# Side-chain replacements in a nanobody against a Burkholderiales Hpt domain

Target, an Hpt domain-containing protein from Burkholderiales: MTIVSVASFEDESEVLDRTSLAKLAQLDPSGQSRLVERVLTTYQGSLARLRQQIVVGGVGADPSALRMGVHTLKSSSASIGALQLSQLCAEVEQTLREGRTEQLPGLVAQLQREADRVDAAVRRLMAV

Starting nanobody (VHH): EVQLVESGGGLVQAGGSLRLSCVASGITLSGDIVAWYRQPPGNERDWVATIIPDMTFYADSVKGRFTVSRDNAKNTLYLQMNSLEPEDTATYYCWDLDHKIWGQGTLVTVSS

Computed backbone of the complex, before any changes:
Amino acid sequence: MTIVSVASFEDESEVLDRTSLAKLAQLDPSGQSRLVERVLTTYQGSLARLRQQIVVGGVGADPSALRMGVHTLKSSSASIGALQLSQLCAEVEQTLREGRTEQLPGLVAQLQREADRVDAAVRRLMAV
Amino acid sequence: EVQLVESGGGLVQAGGSLRLSCVASGITLSGDIVAWYRQPPGNERDWVATIIPDMTFYADSVKGRFTVSRDNAKNTLYLQMNSLEPEDTATYYCWDLDHKIWGQGTLVTVSS
């Protein structure tokens, strides 16, 4: 049944909020400037860089790098509609603020799993 | 009252610079997706630049010459325009995507 590809698109919608992407598209309604593609491309690079920063900071080596990494990723993820990833970044920030470092490995692991889902969703949107 | 007010337009010689301001009242710009557009005389409104939290984007025709920025304390969006060309002549508008409001525009005229 060819409906499988439709279900896959619905899974992408759960990872990336369609309203957020539609808002970005309104800034370039003709598509002539390829704004959405450019935003997603910039986000891909940022996601890869910040994930690495979070890995290094998340093993307890650099709490400041971890805080800065999740703070940036929180904002950029929200902007493209990666709302669950943004929420997980906020939870890591809060855990750091409260000094509950024993919870960080589990939260960072959840964050990295969601980041994998977001990366895959962005790649599929950009594969035309 | 909710509004965006652009200023800083005027007449400038080619190669010159201008800084446009867009001051918001009744809403807060911080965290919003905000953009600059321009409408050349007799033409359609064109996208110029967008600021998204932590990211900025530019139309190819202005990249490297224009810089968009935001001062959250002053609730103001800026467009720094350098190396201006006659083709940059237009009425410039700011747009807040989250609140769906336009400013009234500021005219920029670049003479050759």

The site was mostly helical, with the target's hydrophobic L27, L35 and V39 lying among charged K23 and R38 and polar S33, T42 and S75. The binder met it with CDR2, CDR3 and framework residues, including Y37 against target L27 and W47 against target S33 and L35. Residues are numbered sequentially along each chain, not by an antibody scheme.

Nothing was measured in a lab: every structure and every effect was computed. A script made each variant from the parent, meaning the best design at that point. All replacements were in the binder.

## I52D

I52, in CDR2, rested against the target's V39. With aspartate there, predicted affinity came out far behind the parent's, and the variant was dropped. No reliable pose emerged. A charge placed against a hydrophobic surface probably gave up its water without finding a partner.

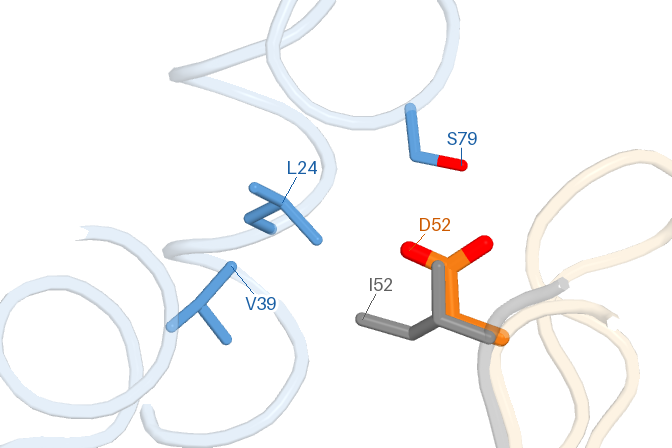
I52D laid onto the parent's pose near target L24, V39 and S79, with the old side chain gray, the new one orange and target residues blue. Each close-up shows one of several predicted models, with close polar atoms joined by dashes; the text counts only contacts that most of the models share.

## F57M

The ring of F57, also in CDR2, lay across target L35, V39 and T42. Once methionine was introduced, the modelled interaction weakened sharply, so the parent stayed. The complex could not be placed with confidence. Methionine is hydrophobic too, so its long, flexible shape was the likelier problem.

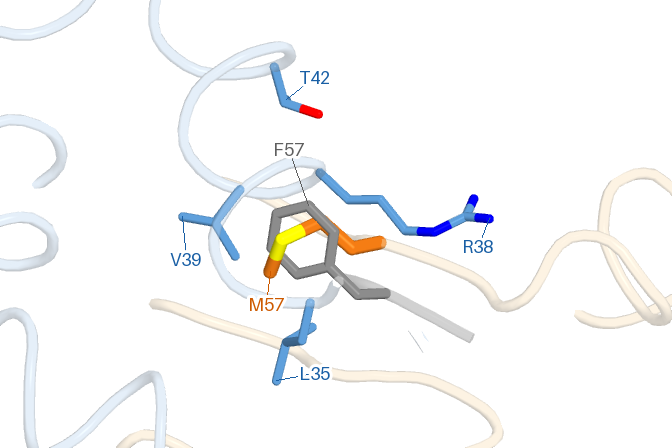
F57M beside target L35, R38, V39 and T42.

## K100D

K100, in CDR3, had no consistent contact with the target. Reversing its charge was expected to leave the complex about as strong, and the change was not kept. D100 also stayed clear of the target, which may explain the tolerance. Elsewhere, binder W95 gained contact with target L27, while binder D98 lost its salt bridge to target K23.

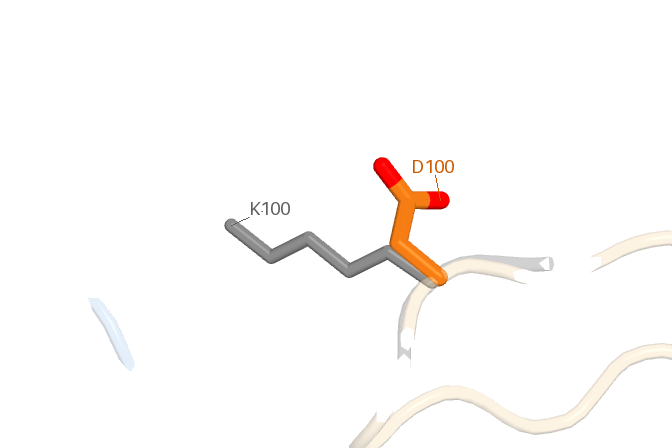
K100D with the old binder laid onto the new pose, and no target residue near enough to draw.

## I52P

This variant put proline in place of the isoleucine touching target V39. Its computed affinity fell far short of the parent's, and it was discarded without yielding a dependable pose. Proline lacks isoleucine's reach and constrains the backbone, and either could have upset the fit of CDR2.

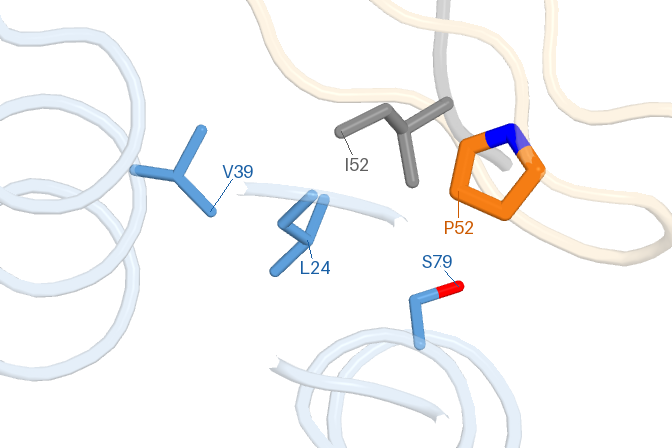
I52P with target L24, V39 and S79.

## T50K

T50, in CDR2, sat against target L27. With lysine in its place, the predicted interaction became much weaker, and threonine was retained. No convincing binding arrangement was found. A long, charged side chain was probably hard to accommodate where a small one had met a leucine.

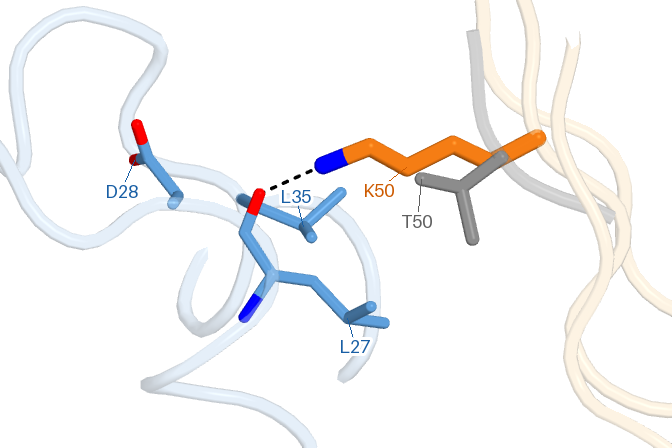
T50K near target L27, D28 and L35.

## F57V

Here valine replaced the phenylalanine spanning target L35, V39 and T42. This was expected to strengthen the complex, and the variant became the parent. V57 lay against target R38 and V39, and the binder's framework D60 gained a salt bridge to R38. A compact, branched side chain may have let this edge of the binder settle around the arginine in a way that longer ones did not.

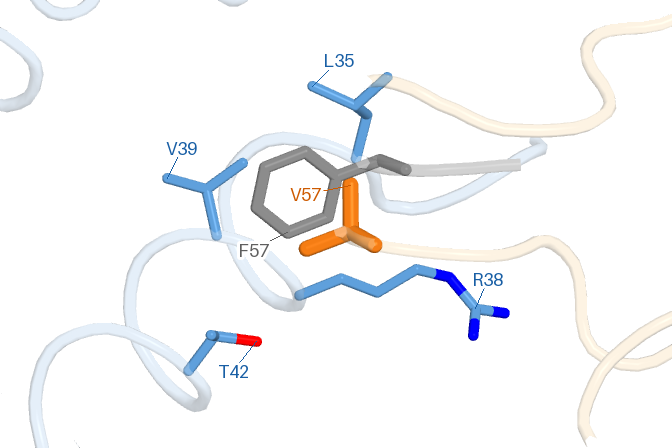
F57V among target L35, R38, V39 and T42.

## D54T

D54, in CDR2, had started with a hydrogen bond to target S75, but in the current parent it leaned on T72. The threonine variant came out ahead in predicted affinity and was carried forward. T54 touched the same T72, so the contacts alone did not explain the gain. Removing an unpaired charge and supplying a methyl group may have suited this uncharged surface.

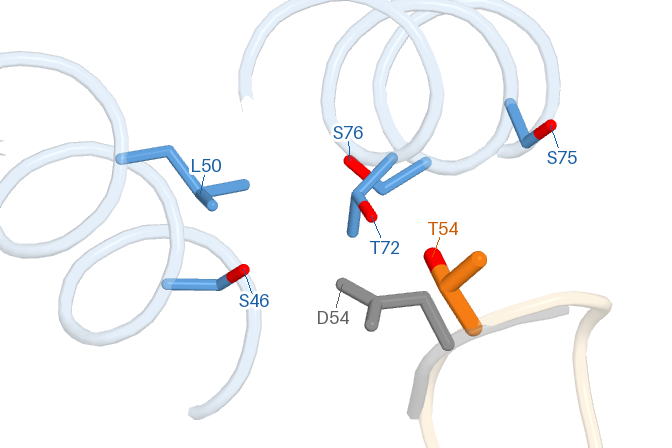
D54T near target T72, S75 and S76.

## P53Y + L97T

P53, in CDR2, only grazed target S75 and S79, while L97, in CDR3, pressed against K23, Q26 and L27. Once both replacements were introduced, the modelled interaction weakened, and neither was kept. Y53 met S75, T97 retained only K23, and binder T54 lost target T72. The tyrosine may have displaced its neighbor, or the shorter threonine may have left L27 less covered; the pair could not separate these explanations.

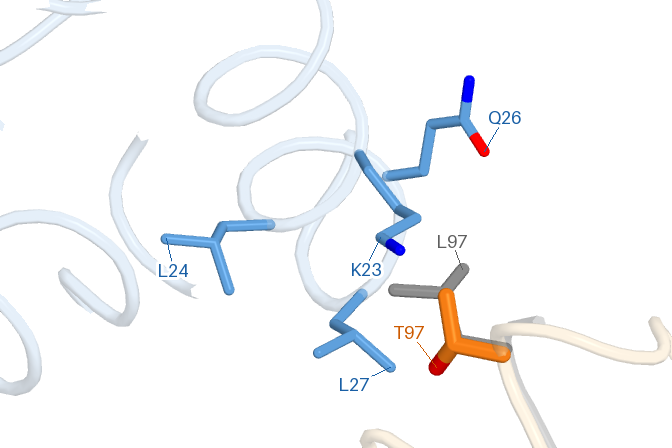
L97T, one replacement of the pair, with target K23, L24, Q26 and L27.

## M55F

M55, in CDR2, reached target T42, Y43 and S76. Phenylalanine was expected to weaken the complex greatly, so methionine remained. F55 touched V39 and T42 but missed Y43 and S76, while binder I33 picked up target L24. The rigid ring apparently could not follow the path that methionine took between the target's helices.

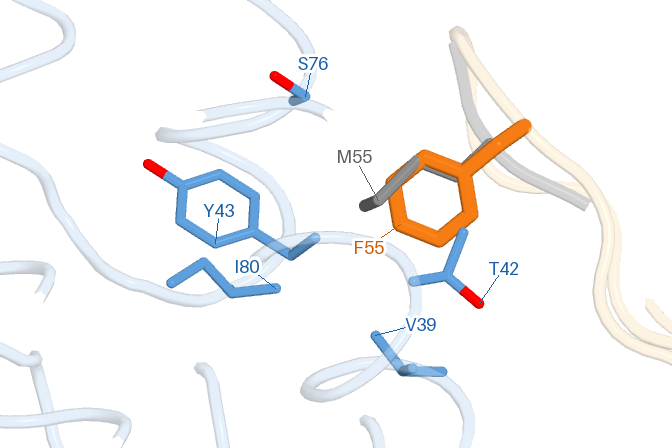
M55F with target V39, T42, Y43, S76 and I80.

## M55K

Lysine next replaced the same methionine, which touched target T42, Y43 and S76. Predicted affinity came out far below the parent's, and the variant was set aside. It had no trustworthy pose. Lysine is similarly long and flexible, but its charged tip was probably a poor match for this uncharged recess.

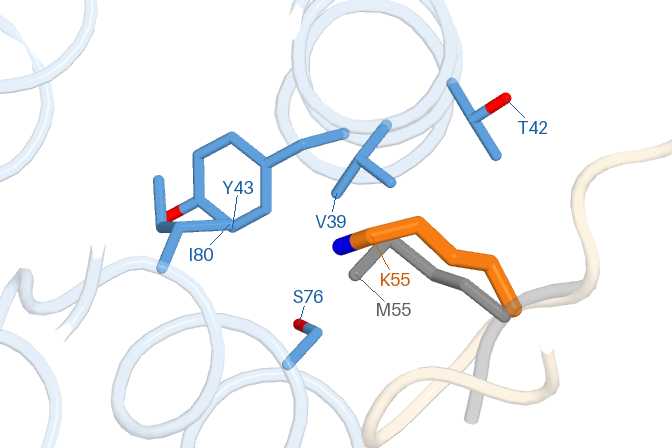
M55K laid onto the parent's pose among target V39, T42, Y43, S76 and I80.

## A59Q + W95F

A59, in CDR2, made no lasting target contact, and W95, in CDR3, only brushed target L27. With both replacements in place, the computed interaction strengthened, making this the new parent. Q59 lightly touched target R38, and F95 sat properly against L27. The smaller ring may have fitted the leucine better, and glutamine may have helped near the arginine, but neither was tested alone.

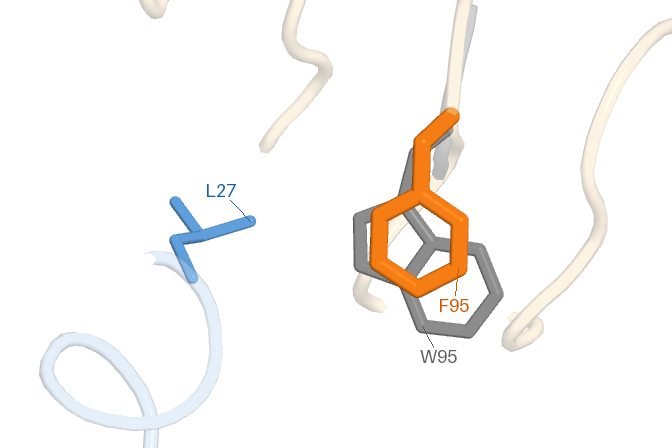
W95F, one replacement of the pair, beside target L27.

## I52L

In this parent, I52 touched both L24 and V39 of the target. Leucine was expected to leave the strength of the complex essentially unchanged, and isoleucine stayed. L52 kept only V39, and binder D60 lost a salt bridge that the parent had made to target R34. Preserving size and hydrophobic character seemed to be enough here, where aspartate and proline had not been.

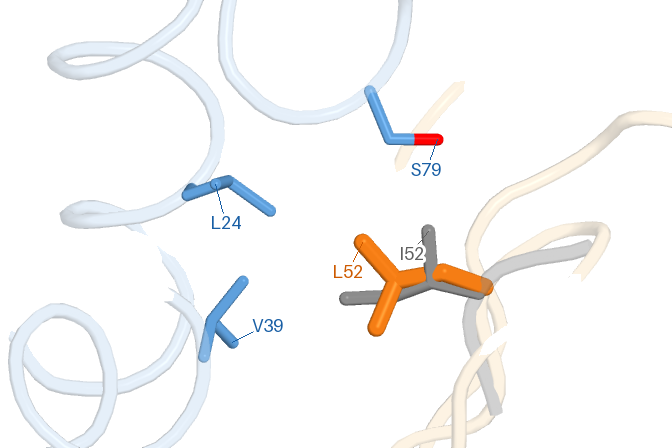
I52L with target L24, V39 and S79.

## Y58I + L97N

Y58, in CDR2, hydrogen-bonded through its backbone to target R38, and L97 lay against K23, Q26 and L27. The double variant's predicted affinity trailed the parent's by a wide margin, and it was dropped. I58 made only glancing contact with R38, while N97 touched L27 and hydrogen-bonded to the backbone of K23. Losing a backbone bond through a side-chain change suggested that CDR2 had shifted, though the less hydrophobic residue at 97 could also have been responsible.

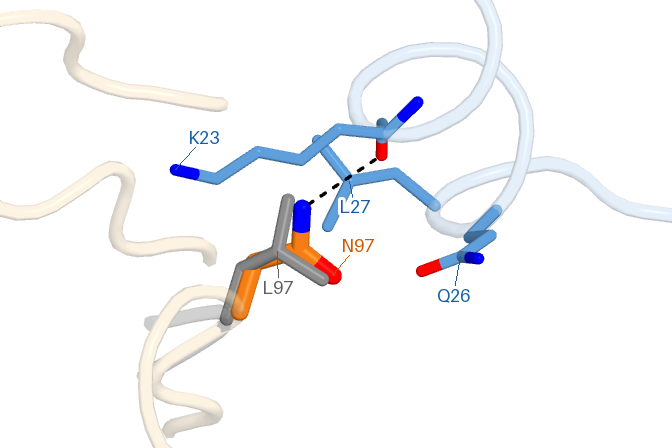
L97N, one replacement of the pair, with target K23, Q26 and L27.

## V57F

This variant restored the original phenylalanine where V57 met target R38 and V39. The modelled interaction weakened markedly, and valine was kept. F57 touched L35 and T42 as well as R38 and V39, while binder D60 lost its salt bridge to target R34. Broader contact was thus no advantage, perhaps because the ring held the surrounding surfaces apart.

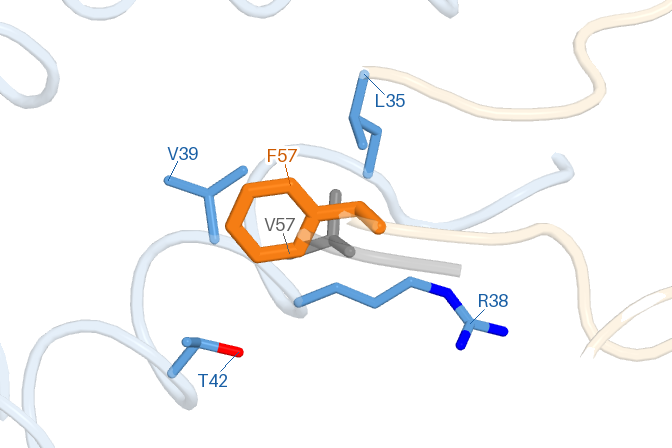
V57F against target L35, R38, V39 and T42.

## P53A

P53 now had only a faint contact with target S79. Alanine was expected to strengthen the complex, and this variant took over as parent. A53 rested against target S75, possibly because a small residue without proline's ring let the loop lie closer to the helix. The salt bridge between binder D60 and target R34 disappeared here too, so it was unlikely to be essential.

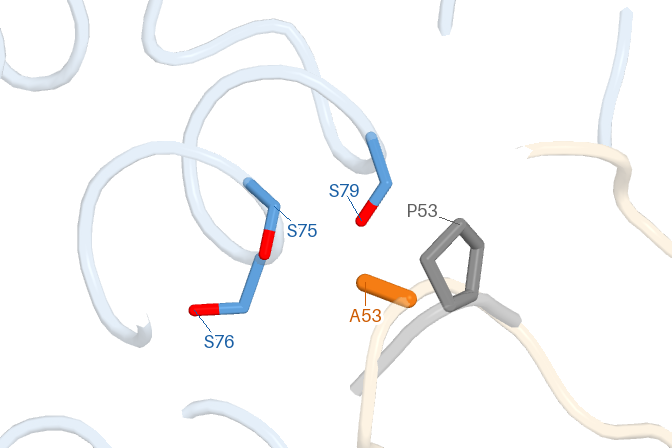
P53A beside target S75, S76 and S79.

## I52R

I52 by now lay against target L24 and S79. The arginine variant came out far behind in computed affinity and was not adopted. R52 touched S79 and hydrogen-bonded to its backbone, but left L24. Binder A35 gained target L27, binder M55 gained S79, and binder T54 traded T72 for a hydrogen bond to S75, while the backbone bond from binder Y58 to R38 was lost. The long, charged side chain seemed to have pushed the interface into a poorer arrangement.

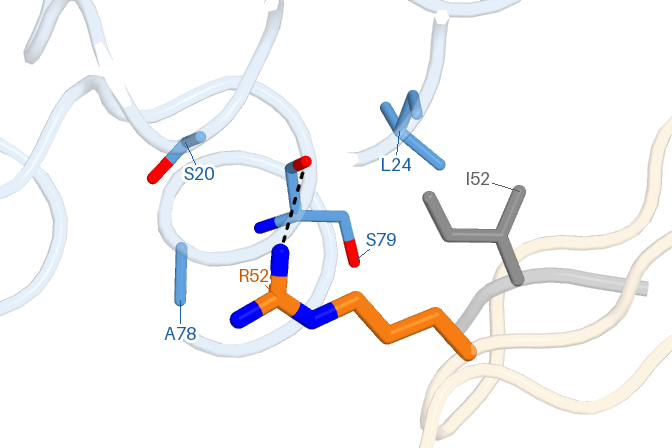
I52R with target S20, L24, A78 and S79.

## K100S

In the current parent, K100 formed a hydrogen bond with target Q26. Once serine was introduced, the predicted interaction held at about the same strength, and the parent stood. S100 made no persistent target contact. The lost bond was probably worth little, as is common at an interface's edge, where water can substitute.

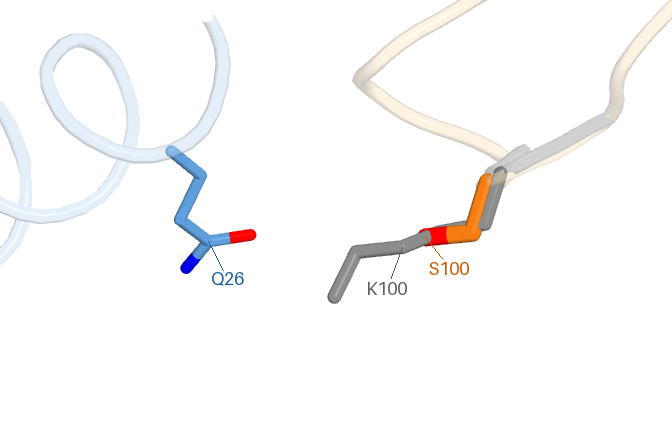
K100S near target Q26.

## V57E + L97Q

V57 touched target R38 and V39, and L97 touched K23 and L27. Together, the replacements were expected to weaken the complex, and both were left behind. E57 lay against L35, R38 and V39 and hydrogen-bonded to T42, but formed no salt bridge with R38. Q97 kept the leucine's contacts and added hydrogen bonds to Q26 and the K23 backbone, while binder T50 lost L27. The new bonds may not have repaid the cost of placing polar groups against hydrophobic residues, though each position's share was unknown.

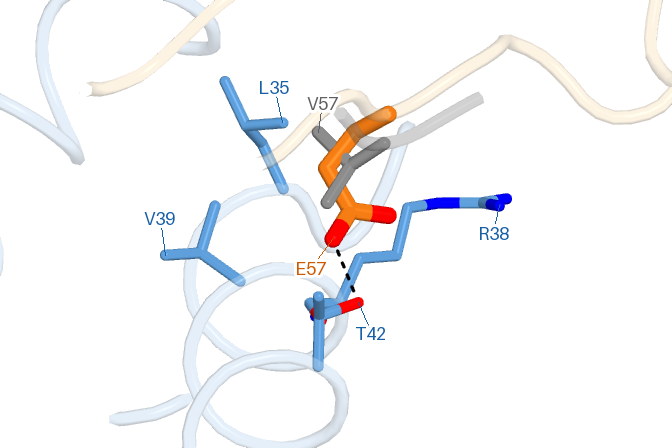
V57E, one replacement of the pair, with target L35, R38, V39 and T42.

## L97W + D98E

L97 rested on target K23 and L27, and its CDR3 neighbor D98 formed a salt bridge with K23. With both enlarged, predicted affinity came out well below the parent's by a large margin, so the parent remained. W97 touched K23, Q26 and L27, and E98 preserved the salt bridge. Binder I33 gained L27, but binder T50 and F95 both lost it, and binder K100 lost Q26. Crowding by tryptophan was a plausible cause, although the longer glutamate could have contributed.

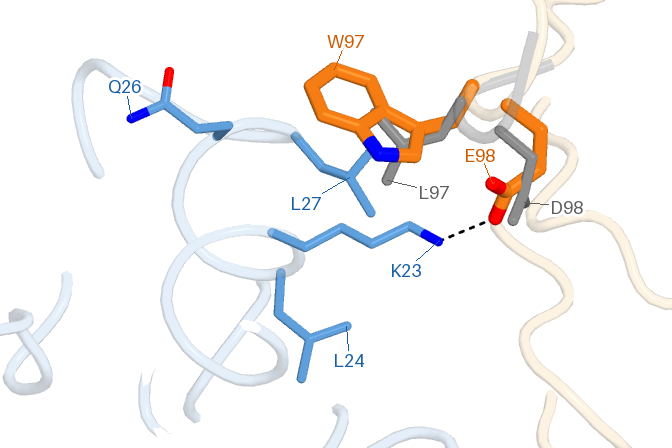
L97W + D98E with target K23, L24, Q26 and L27.

## The final design

The best design overall carried P53A, D54T, F57V, A59Q and W95F. It was predicted to bind far better than the starting nanobody, and its interface was modelled with confidence.

Final sequence: EVQLVESGGGLVQAGGSLRLSCVASGITLSGDIVAWYRQPPGNERDWVATIIATMTVYQDSVKGRFTVSRDNAKNTLYLQMNSLEPEDTATYYCFDLDHKIWGQGTLVTVSS

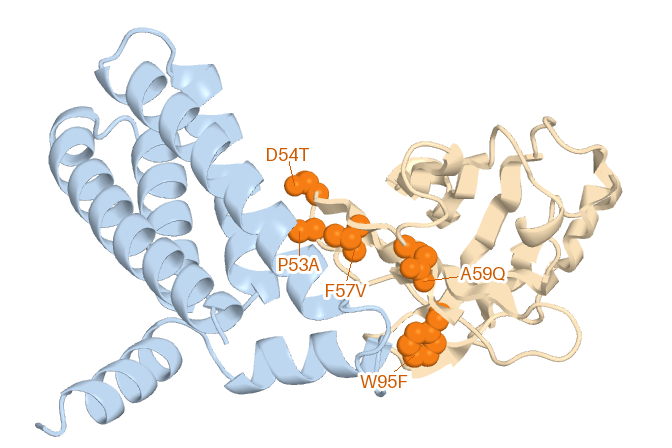
The whole final complex, with the target pale blue, the binder pale orange and the side chains that differ from the start as orange spheres.

## What this target wants from a binder

The predictions favored a close, largely hydrophobic fit around target L27, supplied by binder Y37, T50, F95 and L97. Lysine was poorly tolerated at 50. Every variant that changed L97 fared worse, but each carried a second replacement, so leucine was the cautious choice rather than a proven requirement. Likewise, F95 was favored only together with Q59.

In CDR2, the predictions favored isoleucine or leucine at 52, near target L24, and methionine at 55, against T42, Y43 and S76. Small, uncharged residues suited the rest: alanine at 53 against S75, threonine at 54 against T72, and valine at 57 against R38 and V39.

Charged partners remained at the margins. Target R38 met binder W47, D60 and the backbone of Y58, and target K23 paired with binder D98, although none of these was tested by a single replacement. Position 100 tolerated both aspartate and serine.

The predictions disfavored charge at 50, 52 and 55, proline at 52, phenylalanine at 55, and phenylalanine or methionine at 57. Additional contacts and hydrogen bonds were no guarantee of better predicted binding, especially when they came with the loss of neighboring ones.